# Mutating a nanobody against a fructose-specific phosphotransferase IIA component

A helical glutamate, flanked by leucine, isoleucine and proline, placed a negative charge in an otherwise nonpolar patch of the target. The target was the fructose-specific phosphotransferase enzyme IIA component from unclassified Erysipelotrichaceae, and the binder was a nanobody. All structures and binding outcomes below came from computational prediction, not measurement.

Target sequence: MYEIVIASHGPMAEGMKKSVGMFSDKTDHIHTICLDEQGIDAFEKSVAALIQVIRNEHTLVLCDIGFATPFNVFARHMEDFNKDIEIIAGVNLPALLEAVILQEQATVAQVADNLKHTIQAVSLREQLAANGRSDDE

Starting nanobody: EVQLVESGGGLVQAGESLRLSCAASGSLFNVLMEGWYRQPPGKQREGVAAITFDGTITYAESVKGRFAISKANAKNTVYLQMNSLRPEDTAVYYCKVLVQKKEYWGQGTQVTVSS

A model of the two together, with the target as the first chain:
């Protein structure tokens, strides 16, 4: 069992929590933190406050952009967590959905490893080309 | 209404194999996850293996390398191949199917592994 944090530039994190709510009612363990026009200092204060609430739980942090401010702030605060923390960037709705689905069944480390594959884009043209090549061979 | 029926459990010796099957009666749409769980004697139910909607497979560390989950979509059936069974694998095994906002569970099948 782990807590999920979605951290983004602007309101993307809030929108993602709402969107995953279309698939699952189990959203009580999803936290959102958005970097807005109040700036980095306000964002970092919000992160510190959230950590005080969840630091005794295993935590999966899902960020929008790797090595940008939301990601880097959580990375700098990793040692403030008393249990396992994983930080993954490039979040999309499939990644969040998988994290929610596996929340009671998998460790945070297992889910973090899986998300590397779930975040991948899907191209219809490439899918059709792979199937068509089978016919030519 | 969808019903899940497990089969393939039984009594085996340590080191042997079993294959569990979970057949769904009825149509399943928008499947998010298919998985196997087990409840050892006197313990809470725990996850064993799962296939999520994008085909990602997850195993509990205790079974990784020994168990394999698979599915046959044409038969609406999920399998758990259990190799190199140990006495600590003794449990009631359940299948679970998660669809949009709904869970289905089987009734369970007993697996007993003797020394």
């Amino acid at each position: 069992m782990y807590e999920i944090v979605i951290a983004s530039h602007g309101p993307m994190a809030e929108g993602m929590k709402k969107s995953v709510g279309m698939f699952s009612d189990k959203t009580d363990h999803i936290h959102t933190i958005c970097l807005d026009e109040q700036g980095i200092d306000a964002f970092e204060k919000s992160v510190a406050a959230l950590i005080q609430v969840i630091r005794n739980e295993h935590t999966l942090v899902l960020c929008d952009i790797g090595f940008a401010t939301p990601f880097n702030v959580f990375a700098r605060h990793m040692e403030d967590f008393n249990k396992d923390i994983e930080i993954i960037a490039g979040v999309n709705l499939p990644a969040l959905l998988e994290a929610v689905i596996l929340q009671e069944q998998a460790t945070v480390a297992q889910v973090a490893d899986n998300l590397k594959h779930t975040i991948q884009a899907v191209s219809l043209r490439e899918q059709l080309a792979a199937n068509g090549r089978s016919d030519d061979e | 209404e969808v019903q899940l029926v497990e089969s393939g459990g039984g009594l085996v010796q340590a080191g042997e194999s079993l294959r569990l099957s979970c057949a769904a009666s009825g149509s399943l749409f928008n499947v998010l996850m298919e998985g196997w769980y087990r409840q050892p004697p006197g313990k809470q139910r725990e996850g064993v293996a799962a296939i999520t909607f994008d085909g990602t497979i997850t195993y509990a560390e205790s079974v990784k390398g020994r168990f394999a989950i698979s599915k046959a979509n044409a038969k609406n059936t999920v399998y758990l191949q259990m190799n190199s069974l140990r006495p600590e694998d003794t449990a009631v095994y359940y299948c679970k199917v998660l669809v949009q906002k709904k869970e289905y569970w089987g009734q369970g099948t007993q697996v007993t592994v003797s020394s």

Numbering was sequential along each chain, without an antibody scheme. In the starting model, the nanobody's CDR2 lay over that glutamate, Glu98, and its helical neighbors. CDR3 reached the target's Gly21 to Lys26 and Ile101, CDR1 touched its Phe23, Leu97 and Ile101, and framework Tyr37 hydrogen-bonded to its Gln105. Each candidate mutated the best nanobody so far, the incumbent, and was compared with it.

## 1. T58Y

With T58Y in CDR2, predicted affinity rose. The threonine had only hydrogen-bonded to the target's Asn114. The tyrosine hydrogen-bonded to Glu98 and lay against that residue, Leu102, Ala106, Gln110, Val111 and Asn114, probably gaining by burying nonpolar surface while offering the carboxylate a donor. Nearby, contact with target Ile101 passed from binder Met33 to Thr52. This candidate became the incumbent.

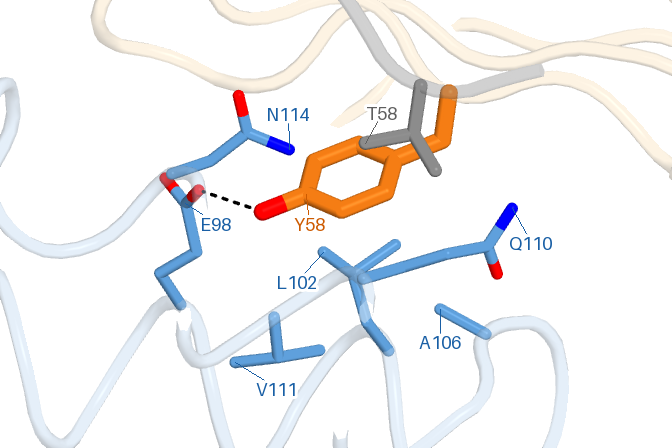
T58Y is shown with the old side chain gray, the new one orange, and target Glu98, Leu102, Ala106, Gln110, Val111 and Asn114 blue. Each close-up shows one of several predicted models, with close polar atoms joined by dashes; the text goes by what most predictions agree on, which may be fewer bonds.

## 2. Y58L/V99I

Y58L/V99I, spanning CDR2 and CDR3, ranked worse. Leucine retained only the target's Leu102 from the tyrosine's footprint and could not hydrogen-bond to Glu98, although binder Thr56 now did. The binder's Val99 had merely grazed target Phe23, and isoleucine made no lasting contact. The shrunken footprint at 58 was the likelier cause, and neither mutation was kept.

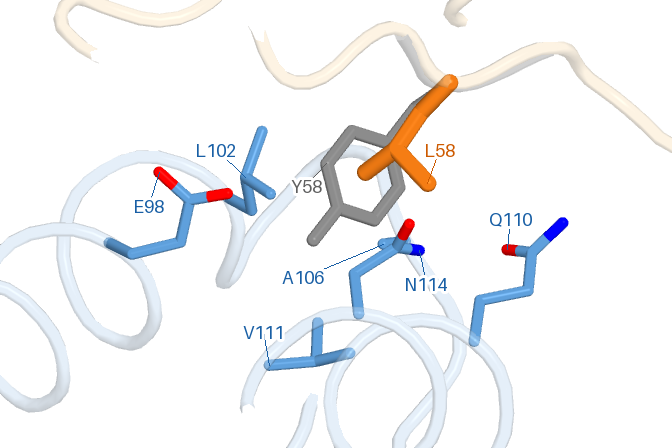
Y58L is shown with target Glu98, Leu102, Ala106, Gln110, Val111 and Asn114.

## 3. F53Y/Y58R

The CDR2 pair F53Y/Y58R was predicted to be strongly deleterious. The binder's Phe53 had rested against target Pro94, Leu97, Glu98 and Ile101, and Tyr58 had covered the adjoining surface. Adding a hydroxyl and a positive charge may have suited these largely nonpolar patches poorly, but the complex could not be modelled reliably, leaving the cause open.

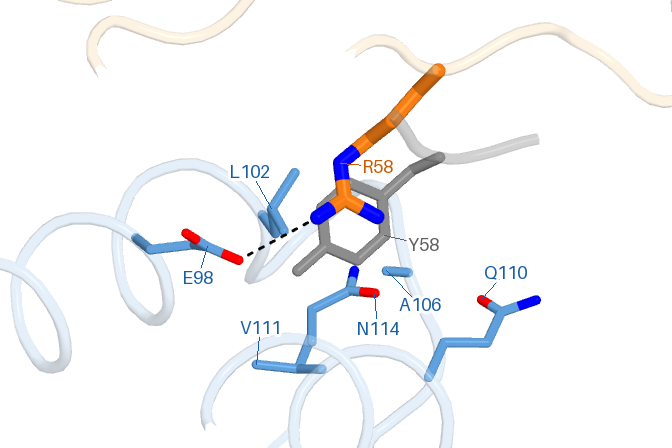
Y58R is shown with target Glu98, Leu102, Ala106, Gln110, Val111 and Asn114.

## 4. F53I

Predicted affinity fell sharply with F53I alone. No dependable binding arrangement emerged, so the isoleucine's contacts were unknown. Because this CDR2 side chain remained hydrophobic, the result suggested that the patch around target Pro94, Leu97 and Ile101 needed the size or flat shape of phenylalanine as well.

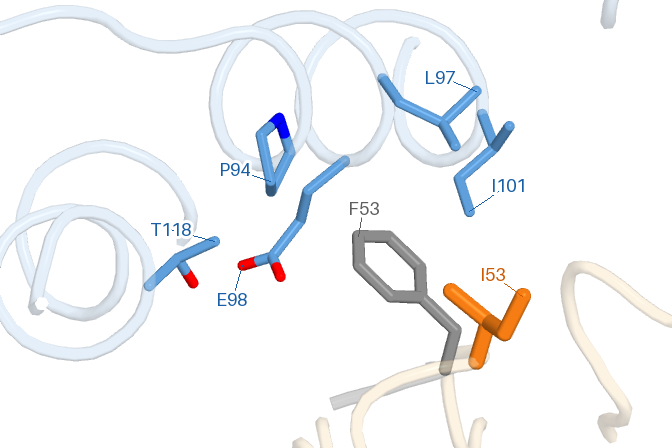
F53I is shown with target Pro94, Leu97, Glu98, Ile101 and Thr118.

## 5. L32F/T52P

L32F/T52P ranked far worse. In the incumbent, Leu32 of CDR1 had touched target Phe23 and Leu97, while Thr52 of CDR2 had hydrogen-bonded to Glu98 and contacted Ile101 and Leu102. The candidate's placement was too uncertain to interpret. A bulkier ring could have crowded the interface, or proline could have distorted CDR2.

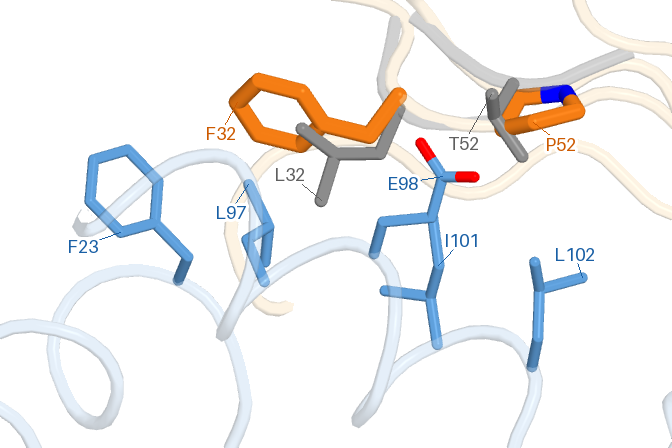
L32F/T52P is shown with target Phe23, Leu97, Glu98, Ile101 and Leu102.

## 6. T56D/Q100P

T56D/Q100P increased predicted affinity. In CDR2, aspartate kept the threonine's contact with target Asn114, added a hydrogen bond to Thr118 and touched Glu98 despite their like charges. In CDR3, proline gave up the glutamine's hydrogen bond to the backbone of target Met22 but stayed against Phe23. The new hydrogen bond, a stiffer CDR3 or both might have been responsible, and the pair was carried forward.

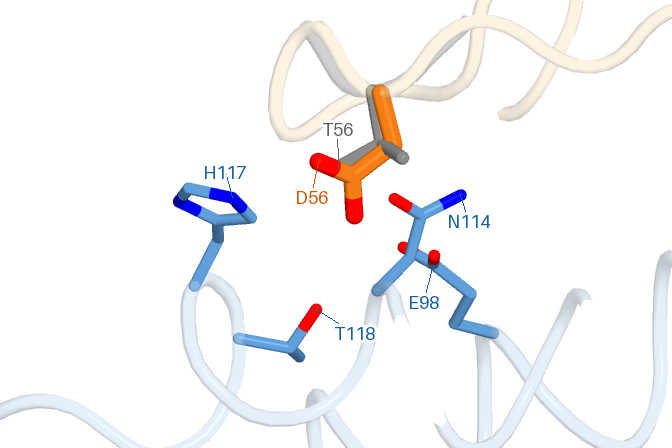
T56D is shown with target Glu98, Asn114, His117 and Thr118.

## 7. M33F/F53R

Predicted affinity decreased with M33F/F53R. Phenylalanine at 33 in CDR1 kept the methionine's contacts with target Leu102 and Gln105 and added Ile101. Arginine at 53, however, held none of the former ring's contacts and formed no salt bridge with target Glu98. The binder's Thr52 also lost its nonpolar partners, Asp54 lost its hydrogen bond to target Thr118, and Lys96 approached the like charge of target Lys26. Loosening of CDR2 probably outweighed any benefit in CDR1.

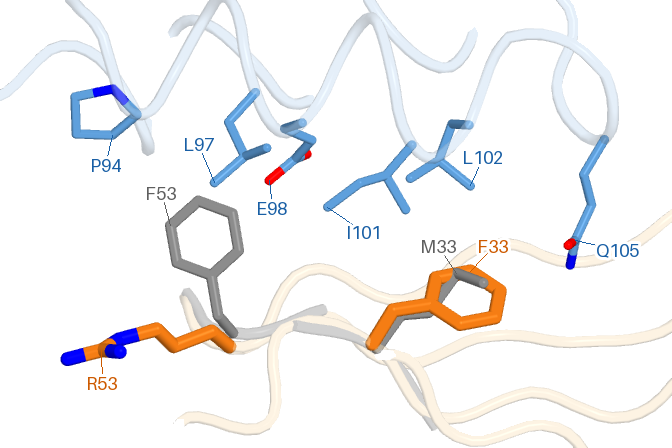
M33F/F53R is shown with target Pro94, Leu97, Glu98, Ile101, Leu102 and Gln105.

## 8. T52A/D54T

T52A/D54T, both in CDR2, was predicted to be beneficial. Alanine still touched target Glu98 but lost the threonine's hydrogen bond to it and the contacts with Ile101 and Leu102. At 54, an aspartate that had bonded to target Thr118 while sitting close to Glu98 gave way to a threonine that hydrogen-bonded to Glu98 itself. The binder's Ile57 also gained a backbone hydrogen bond to target Asn114. Exchanging a repelling charge for a donor was a plausible explanation, though it was not isolated. Both mutations entered the incumbent.

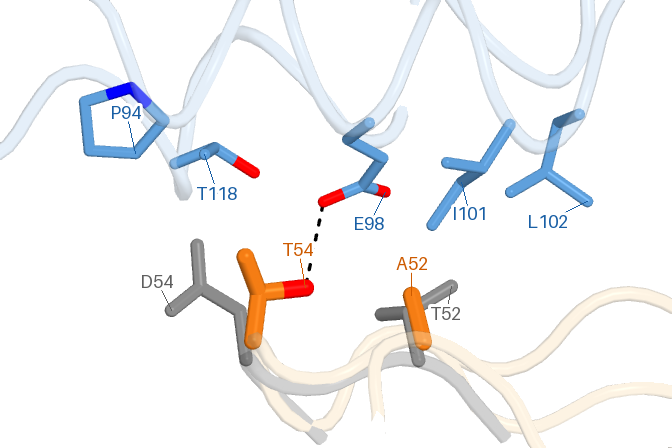
T52A/D54T is shown with target Pro94, Glu98, Ile101, Leu102 and Thr118.

## 9. D56Y/Y59K

D56Y/Y59K, also in CDR2, produced a large fall in predicted affinity. Tyrosine at 56 lay against target Asn114 and His117, abandoning the aspartate's contact with Glu98 and hydrogen bond to Thr118. The backbone bond from binder Ile57 to target Asn114 disappeared too. Lysine at 59 preserved its predecessor's backbone bond to target Gln110, so the visible damage centered on 56, although the lysine could have contributed.

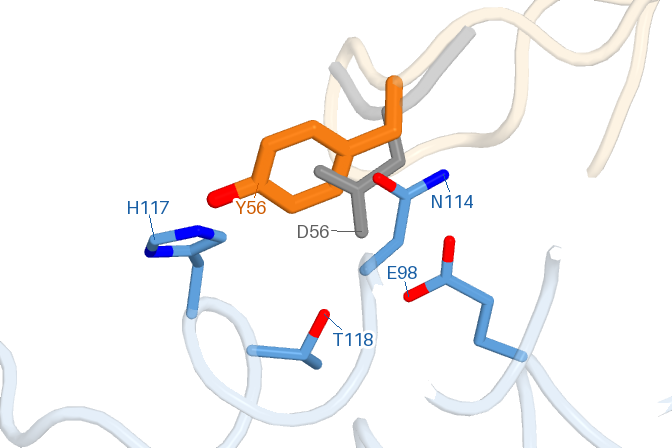
D56Y is shown with target Glu98, Asn114, His117 and Thr118.

## 10. F53T

The single mutation F53T ranked worse. Threonine maintained none of the ring's contacts with target Pro94, Leu97, Glu98 and Ile101, and the neighboring binder Thr54 no longer sat snugly against Glu98. The short, polar side chain apparently left this nonpolar patch uncovered.

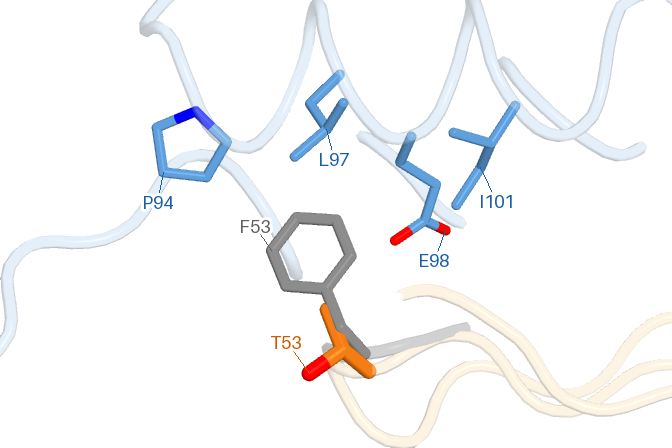
F53T is shown with target Pro94, Leu97, Glu98 and Ile101.

## 11. F53L

Predicted affinity also fell with F53L. Leucine reached only target Leu97. Elsewhere, binder Met33 lost target Leu102, Thr54 lost its close packing with Glu98, and Ile57 lost its backbone bond to Asn114. Phenylalanine thus appeared both to fill the patch and to help seat the loop. The contacts did not explain why isoleucine had fared worse than either leucine or threonine.

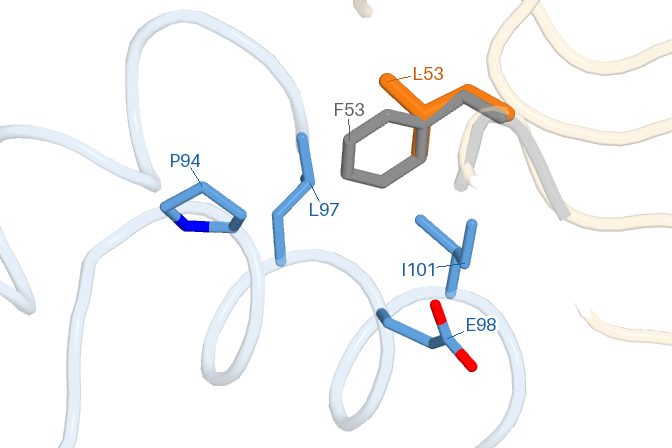
F53L is shown with target Pro94, Leu97, Glu98 and Ile101.

## 12. T54H/D56E

The CDR2 combination T54H/D56E was predicted to be deleterious. Histidine touched target Pro94 and gave up the threonine's hydrogen bond and packing with Glu98. Glutamate reproduced the aspartate's interactions with target Glu98, Asn114 and Thr118, and binder Leu32 gained contact with target Leu97. The lost bond at 54 was the most evident cost, though the longer acid at 56 was not tested separately.

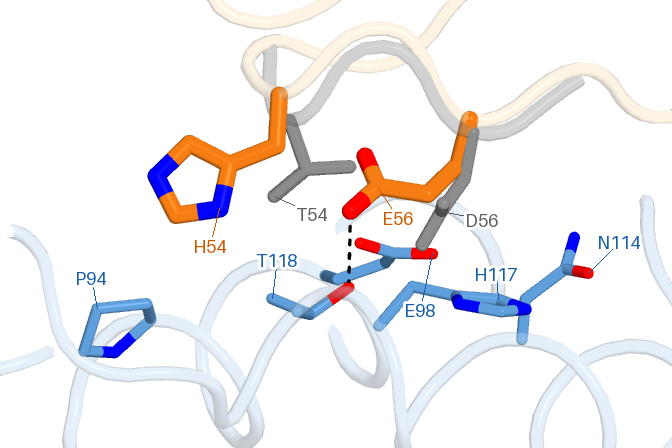
T54H/D56E is shown with target Pro94, Glu98, Asn114, His117 and Thr118.

## 13. P100V/K101V

With P100V/K101V in CDR3, predicted affinity decreased steeply. Valine at 100 touched target Phe23, as proline had. The binder's Lys101 had formed a salt bridge with target Asp25, hydrogen-bonded to the Gly21 backbone and lain along Met22. Its replacement touched only Phe23, keeping the main-chain hydrogen bond to that residue. Valine lacked both the reach and the charge for the other interactions, which probably accounted for much of the decrease.

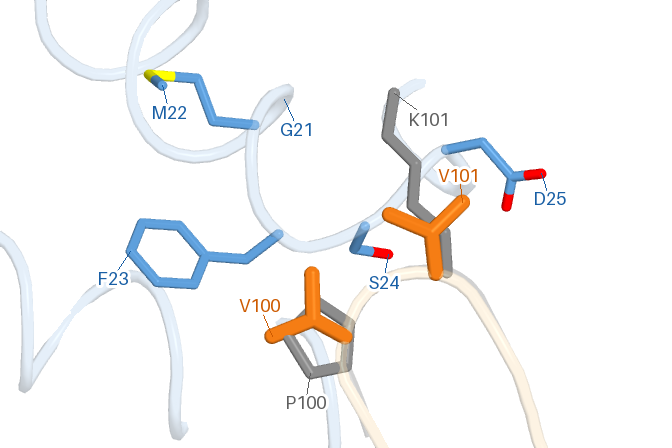
P100V/K101V is shown with target Gly21, Met22, Phe23, Ser24 and Asp25.

## 14. Y58L

Y58L, now on its own, ranked worse. The incumbent's tyrosine had hydrogen-bonded to both Glu98 and Asn114 of the target. Leucine made neither bond and touched Gln105, Ala106 and Gln110, leaving Leu102 and Val111. Binder Met33 again lost target Leu102, and Ile57 its backbone bond to Asn114. A purely aliphatic side chain seemed unable to serve this mixed polar and nonpolar surface.

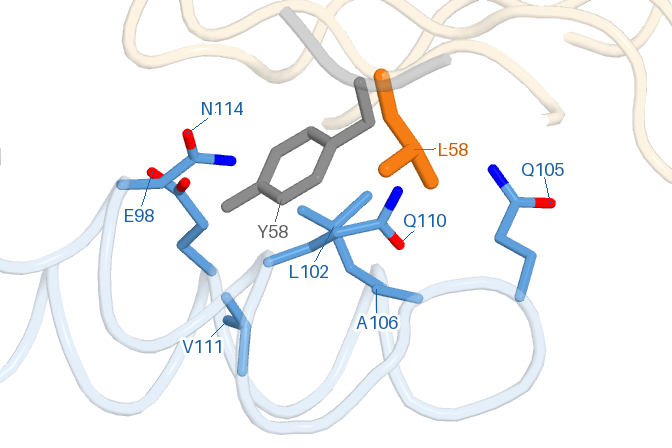
Y58L is shown with target Glu98, Leu102, Gln105, Ala106, Gln110, Val111 and Asn114.

## 15. L98V

L98V in CDR3 was predicted to be essentially neutral. The shorter valine lost the leucine's contact with target Ile101, but binder Met33 shifted its contact from Leu102 to Ile101, perhaps compensating. Binder Lys96 also came near the like charge of target Lys26. With no clear gain, the incumbent kept its leucine.

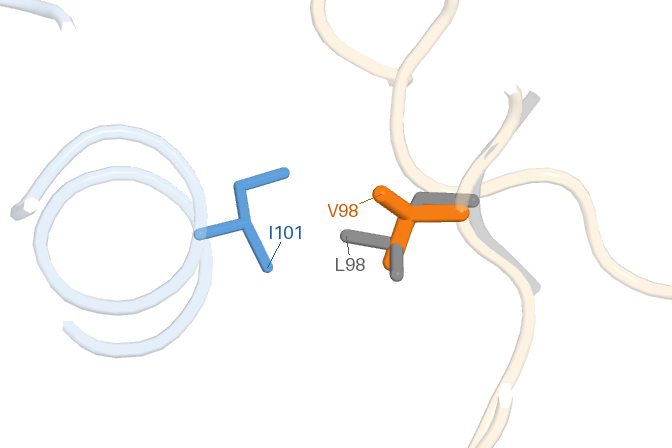
L98V is shown with target Ile101.

## 16. D56G/Y58N

Predicted affinity fell with D56G/Y58N, which shrank both CDR2 side chains. Glycine only brushed target Glu98 and Asn114 and lacked the aspartate's bond to Thr118. Asparagine touched just Ala106 and, although polar, made neither of the tyrosine's hydrogen bonds. Binder Phe53 also lost contact with target Glu98, and Met33 with Leu102. The smaller residues probably left too much of the surface uncovered.

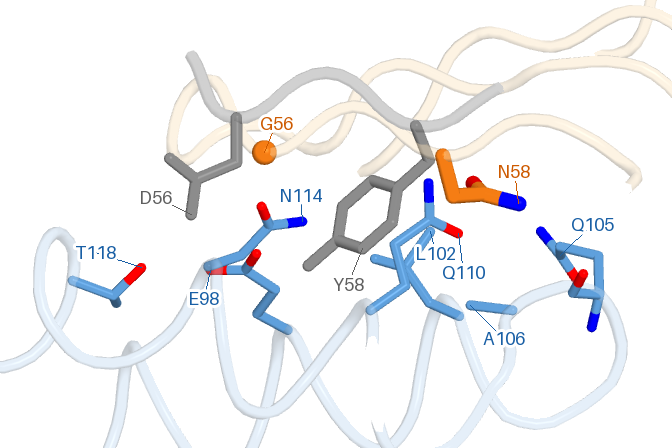
D56G/Y58N is shown with target Glu98, Leu102, Gln105, Ala106, Gln110, Asn114 and Thr118.

## 17. Y58H/K101R

Y58H/K101R ranked much worse. In CDR2, histidine retained target Leu102, Ala106, Val111 and the hydrogen bond to Asn114, but lost Glu98 and Gln110. In CDR3, arginine preserved the lysine's salt bridge to target Asp25 and its bonds to the Gly21 and Phe23 backbones. Binder Leu32 and Met33 lost contact with target Ile101 and Leu102, respectively, and Ile57 lost its bond to Asn114. The shorter ring's failure to reach Glu98 may have mattered, but the contacts did not fully explain so large a drop.

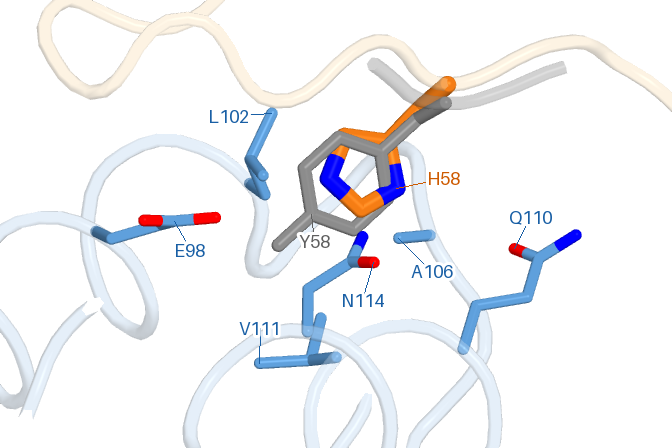
Y58H is shown with target Glu98, Leu102, Ala106, Gln110, Val111 and Asn114.

## Final design

Candidate 8 was the best overall, carrying T52A/D54T/T56D/T58Y/Q100P. It ranked far better than the starting nanobody, and its interface was predicted with confidence.

Final nanobody: EVQLVESGGGLVQAGESLRLSCAASGSLFNVLMEGWYRQPPGKQREGVAAIAFTGDIYYAESVKGRFAISKANAKNTVYLQMNSLRPEDTAVYYCKVLVPKKEYWGQGTQVTVSS

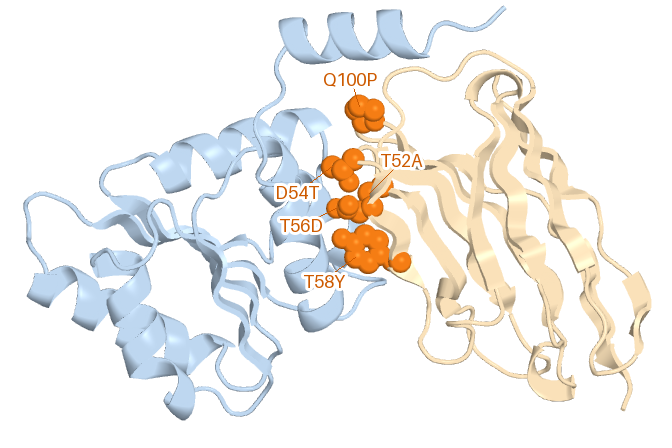
The final complex is shown with the target pale blue, the binder pale orange and the side chains that differ from the start as orange spheres.

## What the predictions favored

The predictions favored two aromatic residues in CDR2. Phenylalanine at 53 covered target Pro94, Leu97 and Ile101, while tyrosine at 58 spanned Leu102, Ala106 and Val111 and hydrogen-bonded to Glu98 and Asn114. Every candidate that replaced either one ranked worse, including those with aliphatic substitutes.

Around target Glu98, the preferred binder had alanine at 52, a small neutral donor at 54, and aspartate at 56 reaching Thr118, so a nearby negative charge was tolerated where it had a hydrogen-bond partner. In CDR3, it had proline at 100 against target Phe23 and lysine at 101 pairing with Asp25 and the Gly21 backbone. These preferences came from paired mutations and were less certain individually. Binder position 98 accepted either leucine or valine.

The predictions argued chiefly against giving up either aromatic side chain. More tentatively, they disfavored proline at 52, histidine at 54, tyrosine or glycine at 56, and a short uncharged residue at 101.